The surface covered by the binder was a patch of loops and adjoining helices on a thioredoxin-like fold domain-containing protein from Geomicrobium. One loop displayed a proline and two aromatic rings, another offered mostly nonpolar side chains, and a helical stretch mixed leucines with a glutamine and a lysine.

The target sequence: MIAELSEQQFNEYERGYVLVVSPFCYTCQIAERFVYEASKVCGIEGSVYKINLQLTKHVAEKEQIMSVPTLLYKDGEHRERLVTMKSVLNVVHWMSAREEEH

The starting design, a helical minibinder of 91 residues: NSEEAKREFAAQNEMGDVLRERVEKLVKEKPNLSDEEYLKELKKIIKEIWKKLSKKYPYELKEAMKKDEARLESVAQFGLELVKRVLAENQ

Computed backbone of the complex, before any changes:
């Protein structure tokens, strides 16, 4: 499935996707499946990770995470996020847009 | 929906805070349990937390209150990770 990052690893992760989840989140397992399958379709499995918000509270505050699941795209200081993951295709479209050069 | 999502998020964070508190107490009282024994204790604790918080947040935790064995096991594994962190801090 998707590998989990520590807070330090999140801070060092420069470019890619991080799915923000919580162990108490009833939709997070479904979202993880969507994100995992979408990453395979997009050919970017190695650029997708997750963090457990209950173990990384400082990240939640710094990144202003207000809900879970949240799919975060990082590129240096640049941030984009997807908070509604309705389907694998929905996530594929979102990831593909980030992967395009422009 | 956005407002509802924020309240659900806050309620889930309270569940995390309560579980941490109970884990610290469990480790203090029973510091030498095996992983299997900790998981049994954690499942009891999690059920108590769910029962208590379902009365406080029946609206905000509607889906989270749907108990099943897989969900209970998943939260218990998170609890075990907290146990291990507390044990490491006590070293």
């Amino acid at each position: 499935m998707i590998a989990e990052l520590s807070e330090q690893q999140f801070n060092e992760y420069e470019r890619g996707y991080v799915l923000v989840v919580s162990p108490f989140c009833y939709t997070c397992q479904i979202a993880e499946r969507f994100v995992y399958e979408a990453s395979k379709v997009c050919g970017i499995e190695g650029s997708v990770y997750k963090i457990n918000l209950q173990l990384t509270k400082h990240v939640a505050e710094k990144e202003q995470i207000m809900s879970v699941p949240t799919l975060l795209y990082k590129d240096g200081e640049h941030r984009e996020r997807l908070v509604t993951m309705k389907s694998v295709l929905n996530v594929v479209h979102w990831m593909s847009a980030r992967e395009e050069e422009h | 929906n956005s407002e509802e999502a924020k309240r659900e998020f806050a309620a889930q964070n309270e569940m995390g805070d309560v579980l941490r508190e109970r884990v610290e107490k469990l480790v203090k009282e029973k510091p030498n349990l095996s992983d299997e024994e900790y998981l049994k204790e954690l499942k009891k604790i999690i059920k108590e937390i769910w029962k208590k918080l379902s009365k406080k947040y029946p609206y905000e935790l509607k889906e989270a209150m749907k108990k099943d064995e897989a969900r209970l096991e998943s939260v218990a594994q998170f609890g075990l990770e907290l146990v291990k962190r507390v044990l490491a801090e006590n070293q």

From the binder's first helix, F9 rested against target L53, I65, M66, S67 and V68, while N13, D17 and R20 made polar contacts with target Q54 or K57. Side chains from the first and fourth helices met target F24, and the fourth also reached target Y26 and L55.

All structures and binding effects described here were predicted by computation, and none is an experimental result. Each candidate carried one or more replacements in the template, meaning the best design at that point.

Binder R20, in the first helix, donated a hydrogen bond to the backbone of target Q54 and lay near the positive charge of target K57. The replacement R20K left the score essentially level, and the template was retained. Lysine made the same hydrogen bond and faced the same like charge, so the exchange apparently preserved both the benefit and the possible cost of arginine.

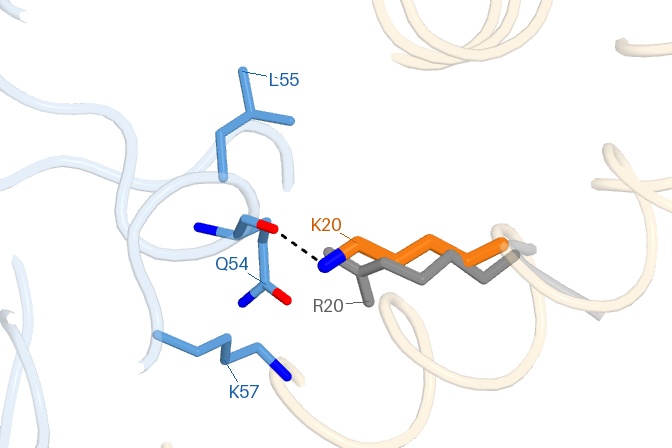
R20K beside target Q54, L55 and K57, with the old side chain in gray, the new one in orange and target residues in blue. Each close-up shows one of several predicted models, with close polar atoms joined by dashes; the discussion ignores those that don't recur across predictions.

R85L substituted a leucine for a fourth-helix arginine that leaned on target L55. Predicted binding was about the same, and the replacement was not kept. The leucine only grazed L55. Although two leucines are natural packing partners, the shorter side chain probably lacked the reach to profit from the match.

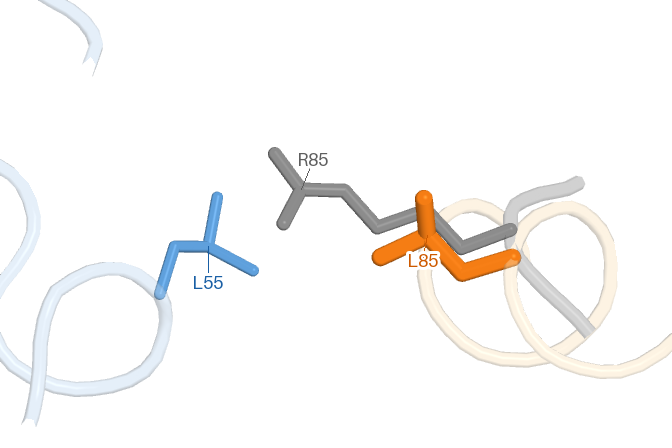
R85L with target L55.

In the first helix, binder M15 lay against the ring of target F24, and M15Q exchanged its thioether for an amide. This candidate was predicted to bind better and became the template. Glutamine still touched F24, so the contacts alone did not explain the gain. One possibility is that its methylene groups maintained the packing while its polar tip was more comfortable near water.

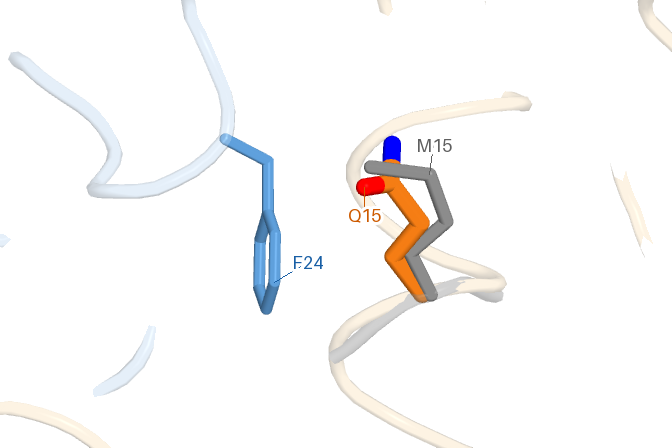
M15Q with target F24.

The fourth helix met the same target ring through V75, which the next candidate lengthened by V75M. The modelled interaction became much weaker. Methionine remained in contact with F24 but found no additional partner, suggesting that a long, flexible chain was hard to accommodate in a space that valine already filled.

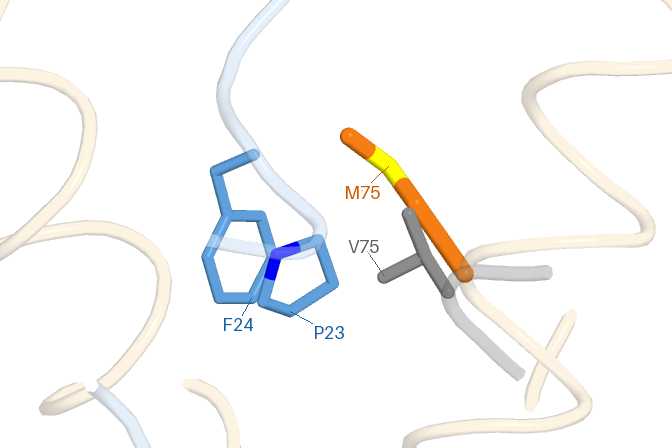
V75M near target P23 and F24.

V75Y put an aromatic side chain in place of that valine, the neighbour of target F24. By the score, the candidate was far inferior to the template. Tyrosine touched target P23 as well as F24, yet the wider contact did not help. Since two chemically different enlargements both fared badly, size was the likely difficulty, and valine stayed.

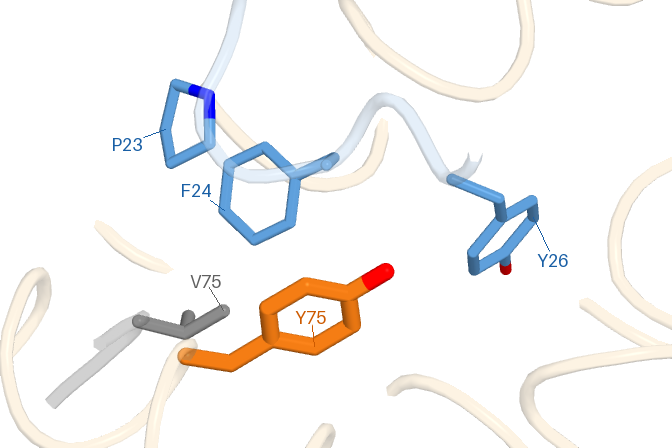
V75Y among target P23, F24 and Y26.

With Q15E, the binder glutamine lying on target F24 became a glutamate of nearly identical shape. Binding was predicted to be worse. The contact with F24 persisted, which pointed to charge as the cause: a carboxylate is costly to shield from water, and a nonpolar ring offers little in return. Of the three residues examined here, the neutral polar one was preferred.

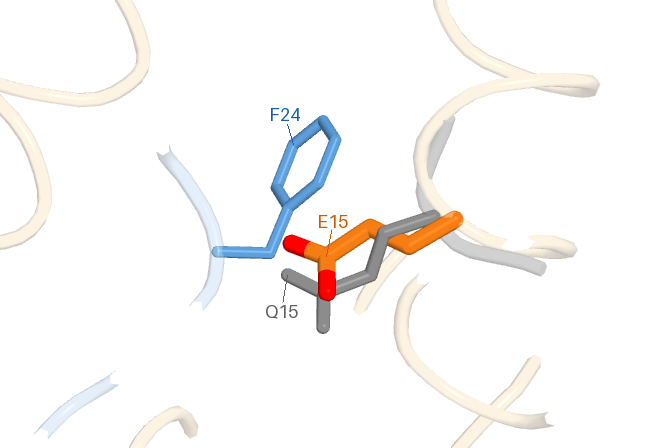
Q15E next to target F24.

In the template, R71 of the binder's fourth helix formed a hydrogen bond to the backbone of target F24. Shortening it by R71V weakened the modelled interaction, and arginine was retained. Valine lay against target Y26, but its side chain could not donate a hydrogen bond. The small nonpolar contact presumably failed to repay the loss of the polar one.

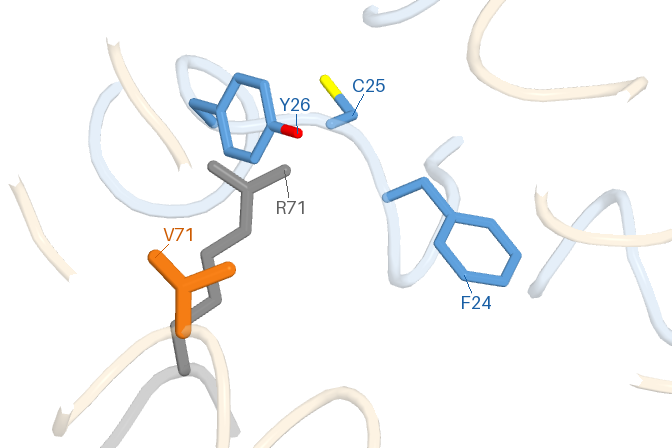
R71V with target F24, C25 and Y26.

Binder F78, also in the fourth helix, spread its ring across target P23, F24, Q54 and L55. F78N introduced a much smaller, polar side chain. The candidate was superior by the score and became the template, now carrying M15Q + F78N.

Asparagine touched target P23 and formed hydrogen bonds to its backbone and to target Q29. The binder also settled into a different position. Its D17 gained a hydrogen bond to target Q54, its L19 reached target P23 and its I46 reached target F24, while its Q12 and E63 left target F24 and Y26, respectively. The advantage may have come from the new hydrogen bonds, from a better fit once the bulky ring was gone, or from both.

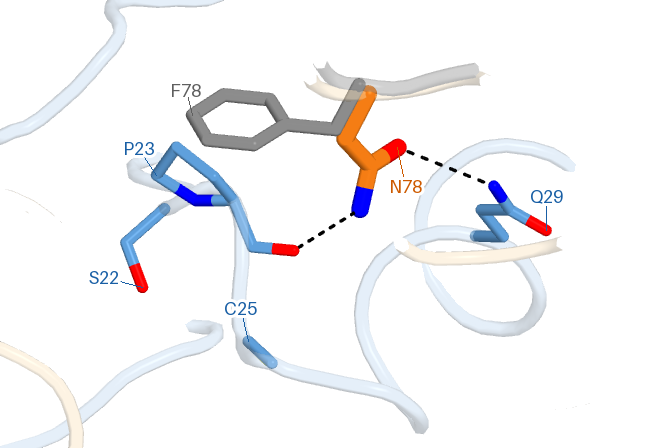
F78N with target S22, P23, C25 and Q29, the old binder overlaid on the new pose.

One helical turn further along, binder L82 rested on target L55. The candidate bearing L82F was predicted to bind worse than the template. Phenylalanine extended to target P23, N52 and Q54 as well as L55, but the hydrogen bond between binder D17 and target Q54 disappeared. The ring probably bought its extra surface by crowding the polar contacts around Q54.

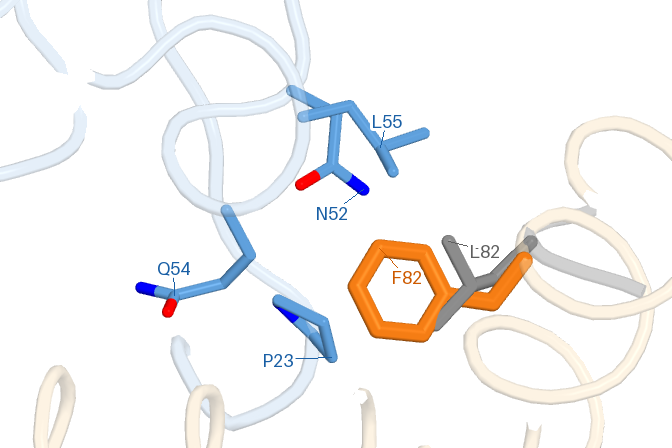
L82F among target P23, N52, Q54 and L55.

K52E reversed the charge of a second-helix lysine that had no consistent contact with the target. The modelled interaction weakened greatly. Glutamate had no steady partner either, yet binder N13 and D17 both lost their hydrogen bonds to target Q54, and binder L19 parted from target P23. The effect seemed to be indirect, and the contacts did not reveal how it was transmitted.

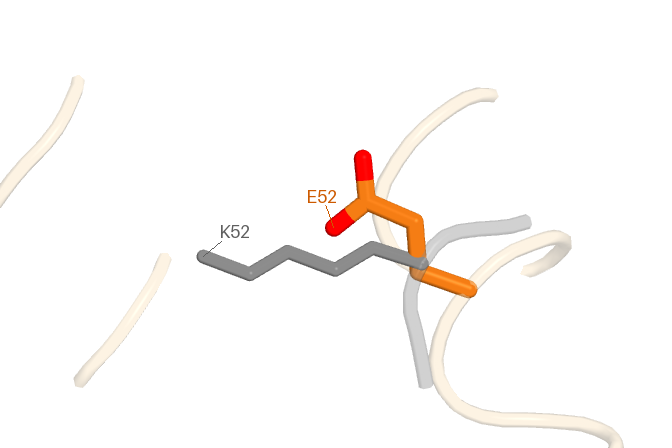
K52E, with no target residue close enough to be drawn.

A70G removed the methyl group of a fourth-helix alanine that made no lasting contact with the target. The score showed no appreciable change, so the template stood. Glycine likewise stayed out of the interface. It generally favours helices less than alanine does, but no such penalty was evident in predicted binding.

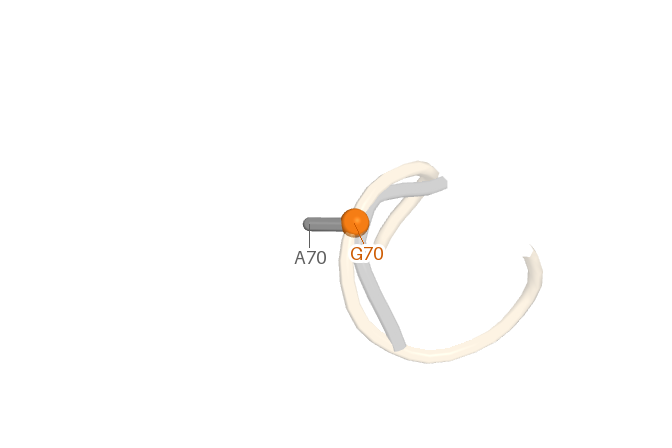
A70G, with no target residue within drawing range.

Binder A64, in the third helix, also lacked a regular target partner, and A64M gave that position a longer reach. The result was inferior by the score. Methionine contacted target F24 and Y26, while binder N78 lost its hydrogen bond to target Q29. As with L82F, added nonpolar packing appeared to come at the expense of a polar contact elsewhere.

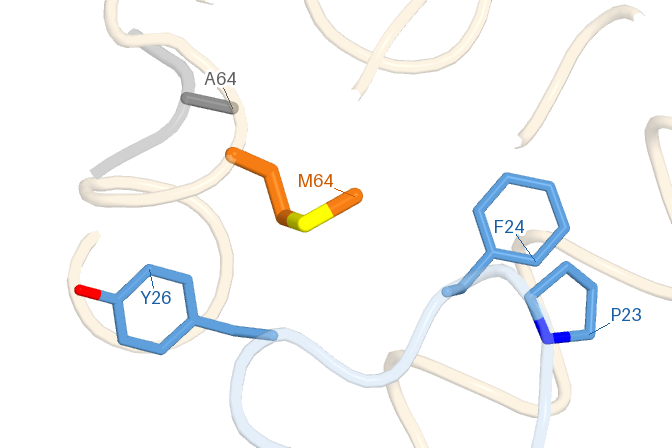
A64M near target P23, F24 and Y26.

K52E + L61I combined the second-helix charge reversal with a change of branching in the third helix; neither original residue touched the target steadily. Predicted binding was roughly unchanged, and the pair was not adopted. Neither new residue engaged the target. The large penalty of K52E alone was absent, so isoleucine may have compensated within the binder, although nothing in the contacts accounted for it.

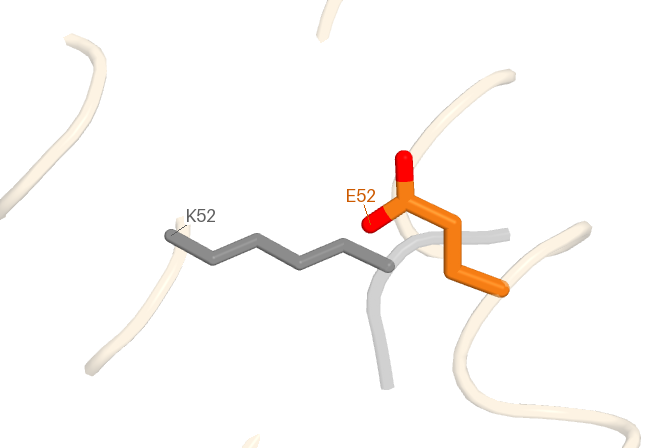
K52E in the candidate K52E + L61I, with no target residue near enough to appear.

From the first helix, binder L19 lay against target P23 and F24. L19K placed a charged group there, and the candidate was predicted to bind far worse. No reliable arrangement of the complex emerged, so contacts could not be assigned to the lysine. Burying an ammonium group against two nonpolar rings would be expected to carry a heavy cost in lost hydration.

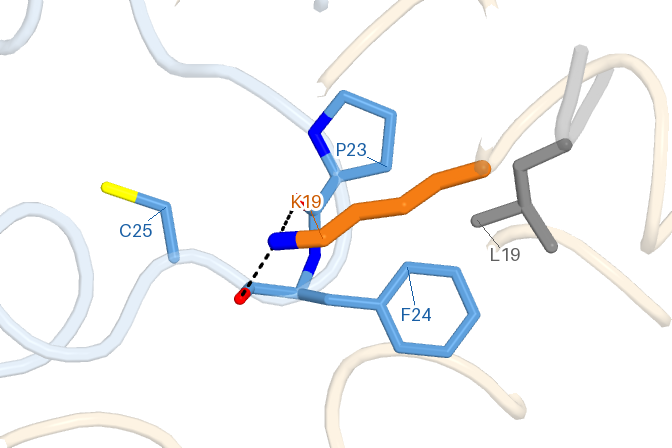
L19K with target P23, F24 and C25.

N13Q + E81R altered two helices at once. Binder N13 had formed a hydrogen bond to target Q54, and binder E81 had made a salt bridge with target K50 while lying near the like charges of target E4 and E32. The modelled interaction grew weaker, and neither replacement was kept.

Arginine paired with target E4 and touched target L55, but glutamine found no stable partner, and the binder moved. Its D17 lost both the hydrogen bond to target Q54 and the salt bridge to target K57, and its L19 left target P23. In exchange, its Q12 and E63 returned to target F24 and Y26, and its G16 backbone bonded to target Q54. A locally sensible charge match was perhaps outweighed by the losses along the first helix, though the two replacements could not be judged separately.

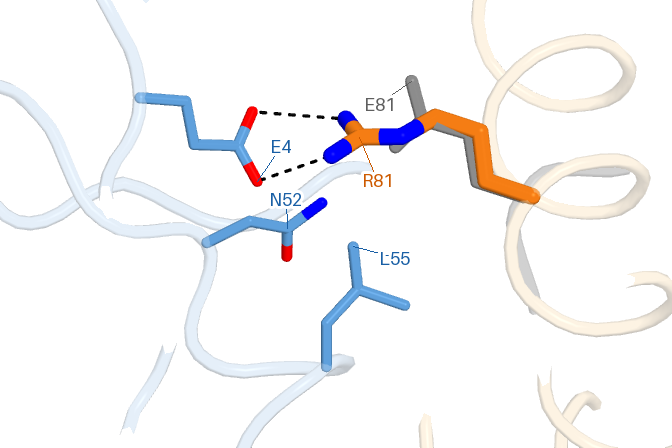
E81R with target E4, N52 and L55, the old binder overlaid on the new pose.

L19N exchanged the binder leucine resting on target P23 and F24 for a neutral amide of similar shape. The modelled interaction was far weaker, and leucine stayed. The binder could not be placed reliably, leaving the asparagine's contacts unknown. With a charged and a neutral polar residue both heavily penalised, this position appeared to need a nonpolar side chain.

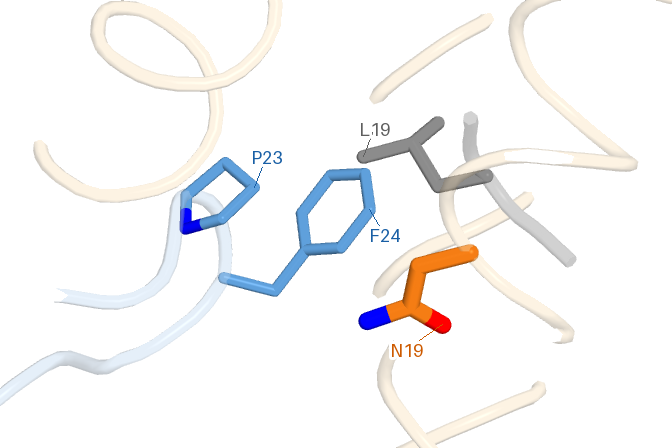
L19N with target P23 and F24.

In N13Q + Q15M, the binder asparagine bonded to target Q54 was lengthened, and the glutamine on target F24 reverted to methionine. This candidate was inferior by the score. Binder Q13 made hydrogen bonds to target S22 and Q54, and M15 stayed on F24. Binder K6 reached target M66, and binder S74 and N78 gained bonds to the backbones of target Y26 and C25, respectively, while S74 lost one to target Q29. These contacts gave no clear reason for the decline. Undoing M15Q plausibly contributed, but N13Q was not examined alone.

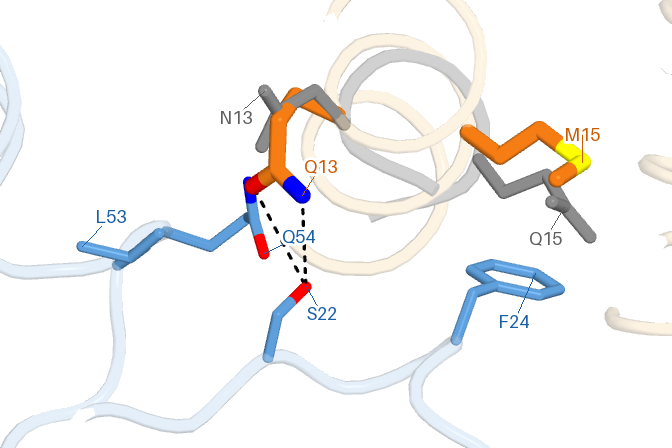
N13Q + Q15M with target S22, F24, L53 and Q54.

L61I + R85N changed a third-helix leucine with no regular target partner and a fourth-helix arginine that lay against target E4 and L55. The candidate was predicted to bind better and became the template. Isoleucine remained outside the interface, while asparagine kept the contact with target L55 and formed a hydrogen bond to target E4. That bond offered a plausible explanation, but L61I had already shown signs of acting indirectly, so neither replacement could take sole credit.

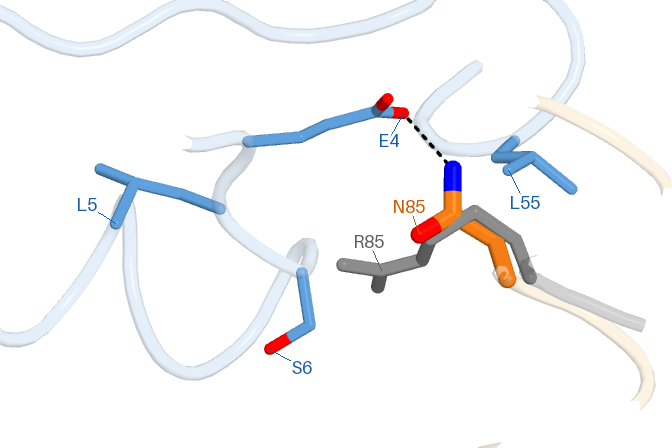
R85N with target E4, L5, S6 and L55.

This template, carrying M15Q + L61I + F78N + R85N, was the best design overall. It was far superior to the starting design by the score, and its interface was predicted with confidence.

The final sequence: NSEEAKREFAAQNEQGDVLRERVEKLVKEKPNLSDEEYLKELKKIIKEIWKKLSKKYPYEIKEAMKKDEARLESVAQNGLELVKNVLAENQ

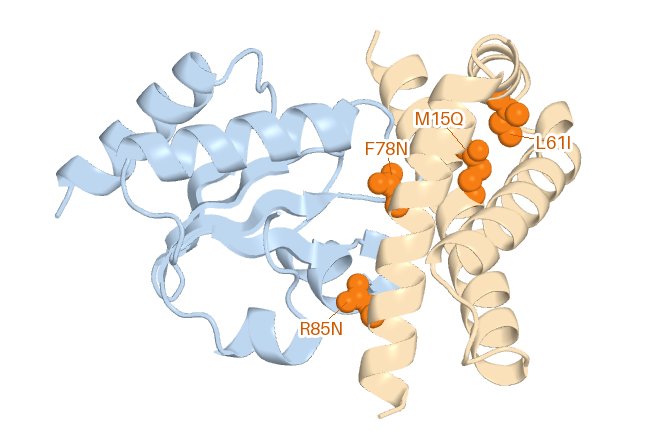
The whole final complex, with the target in pale blue, the binder in pale orange and the side chains that differ from the start as orange spheres.

The predictions favoured a binder that enclosed target F24 in a close-fitting, largely nonpolar pocket, built from binder L19, I46, I49, W50 and V75, with a neutral polar Q15 alongside. Position 19 appeared to need a nonpolar side chain and position 75 a compact one. The aromatic binder F9, which was never varied, covered target L53 and the loop from I65 to V68, while the aliphatic binder L82 met target L55.

Around this core, the favoured contacts were polar: binder N13, D17 and R20 with target Q54, binder D17 with target K57, binder S74 and N78 with target Q29, and binder N85 with target E4. A small amide was preferred to an aromatic ring at binder position 78, and arginine to valine at 71, while either arginine or lysine served at 20. The predictions argued against polar residues at binder position 19, a negative charge at 15, extra bulk at 64, 75 or 82, and K52E on its own. On this surface, preserving the hydrogen bonds to target Q54 and Q29 seemed to matter more than enlarging the nonpolar contact.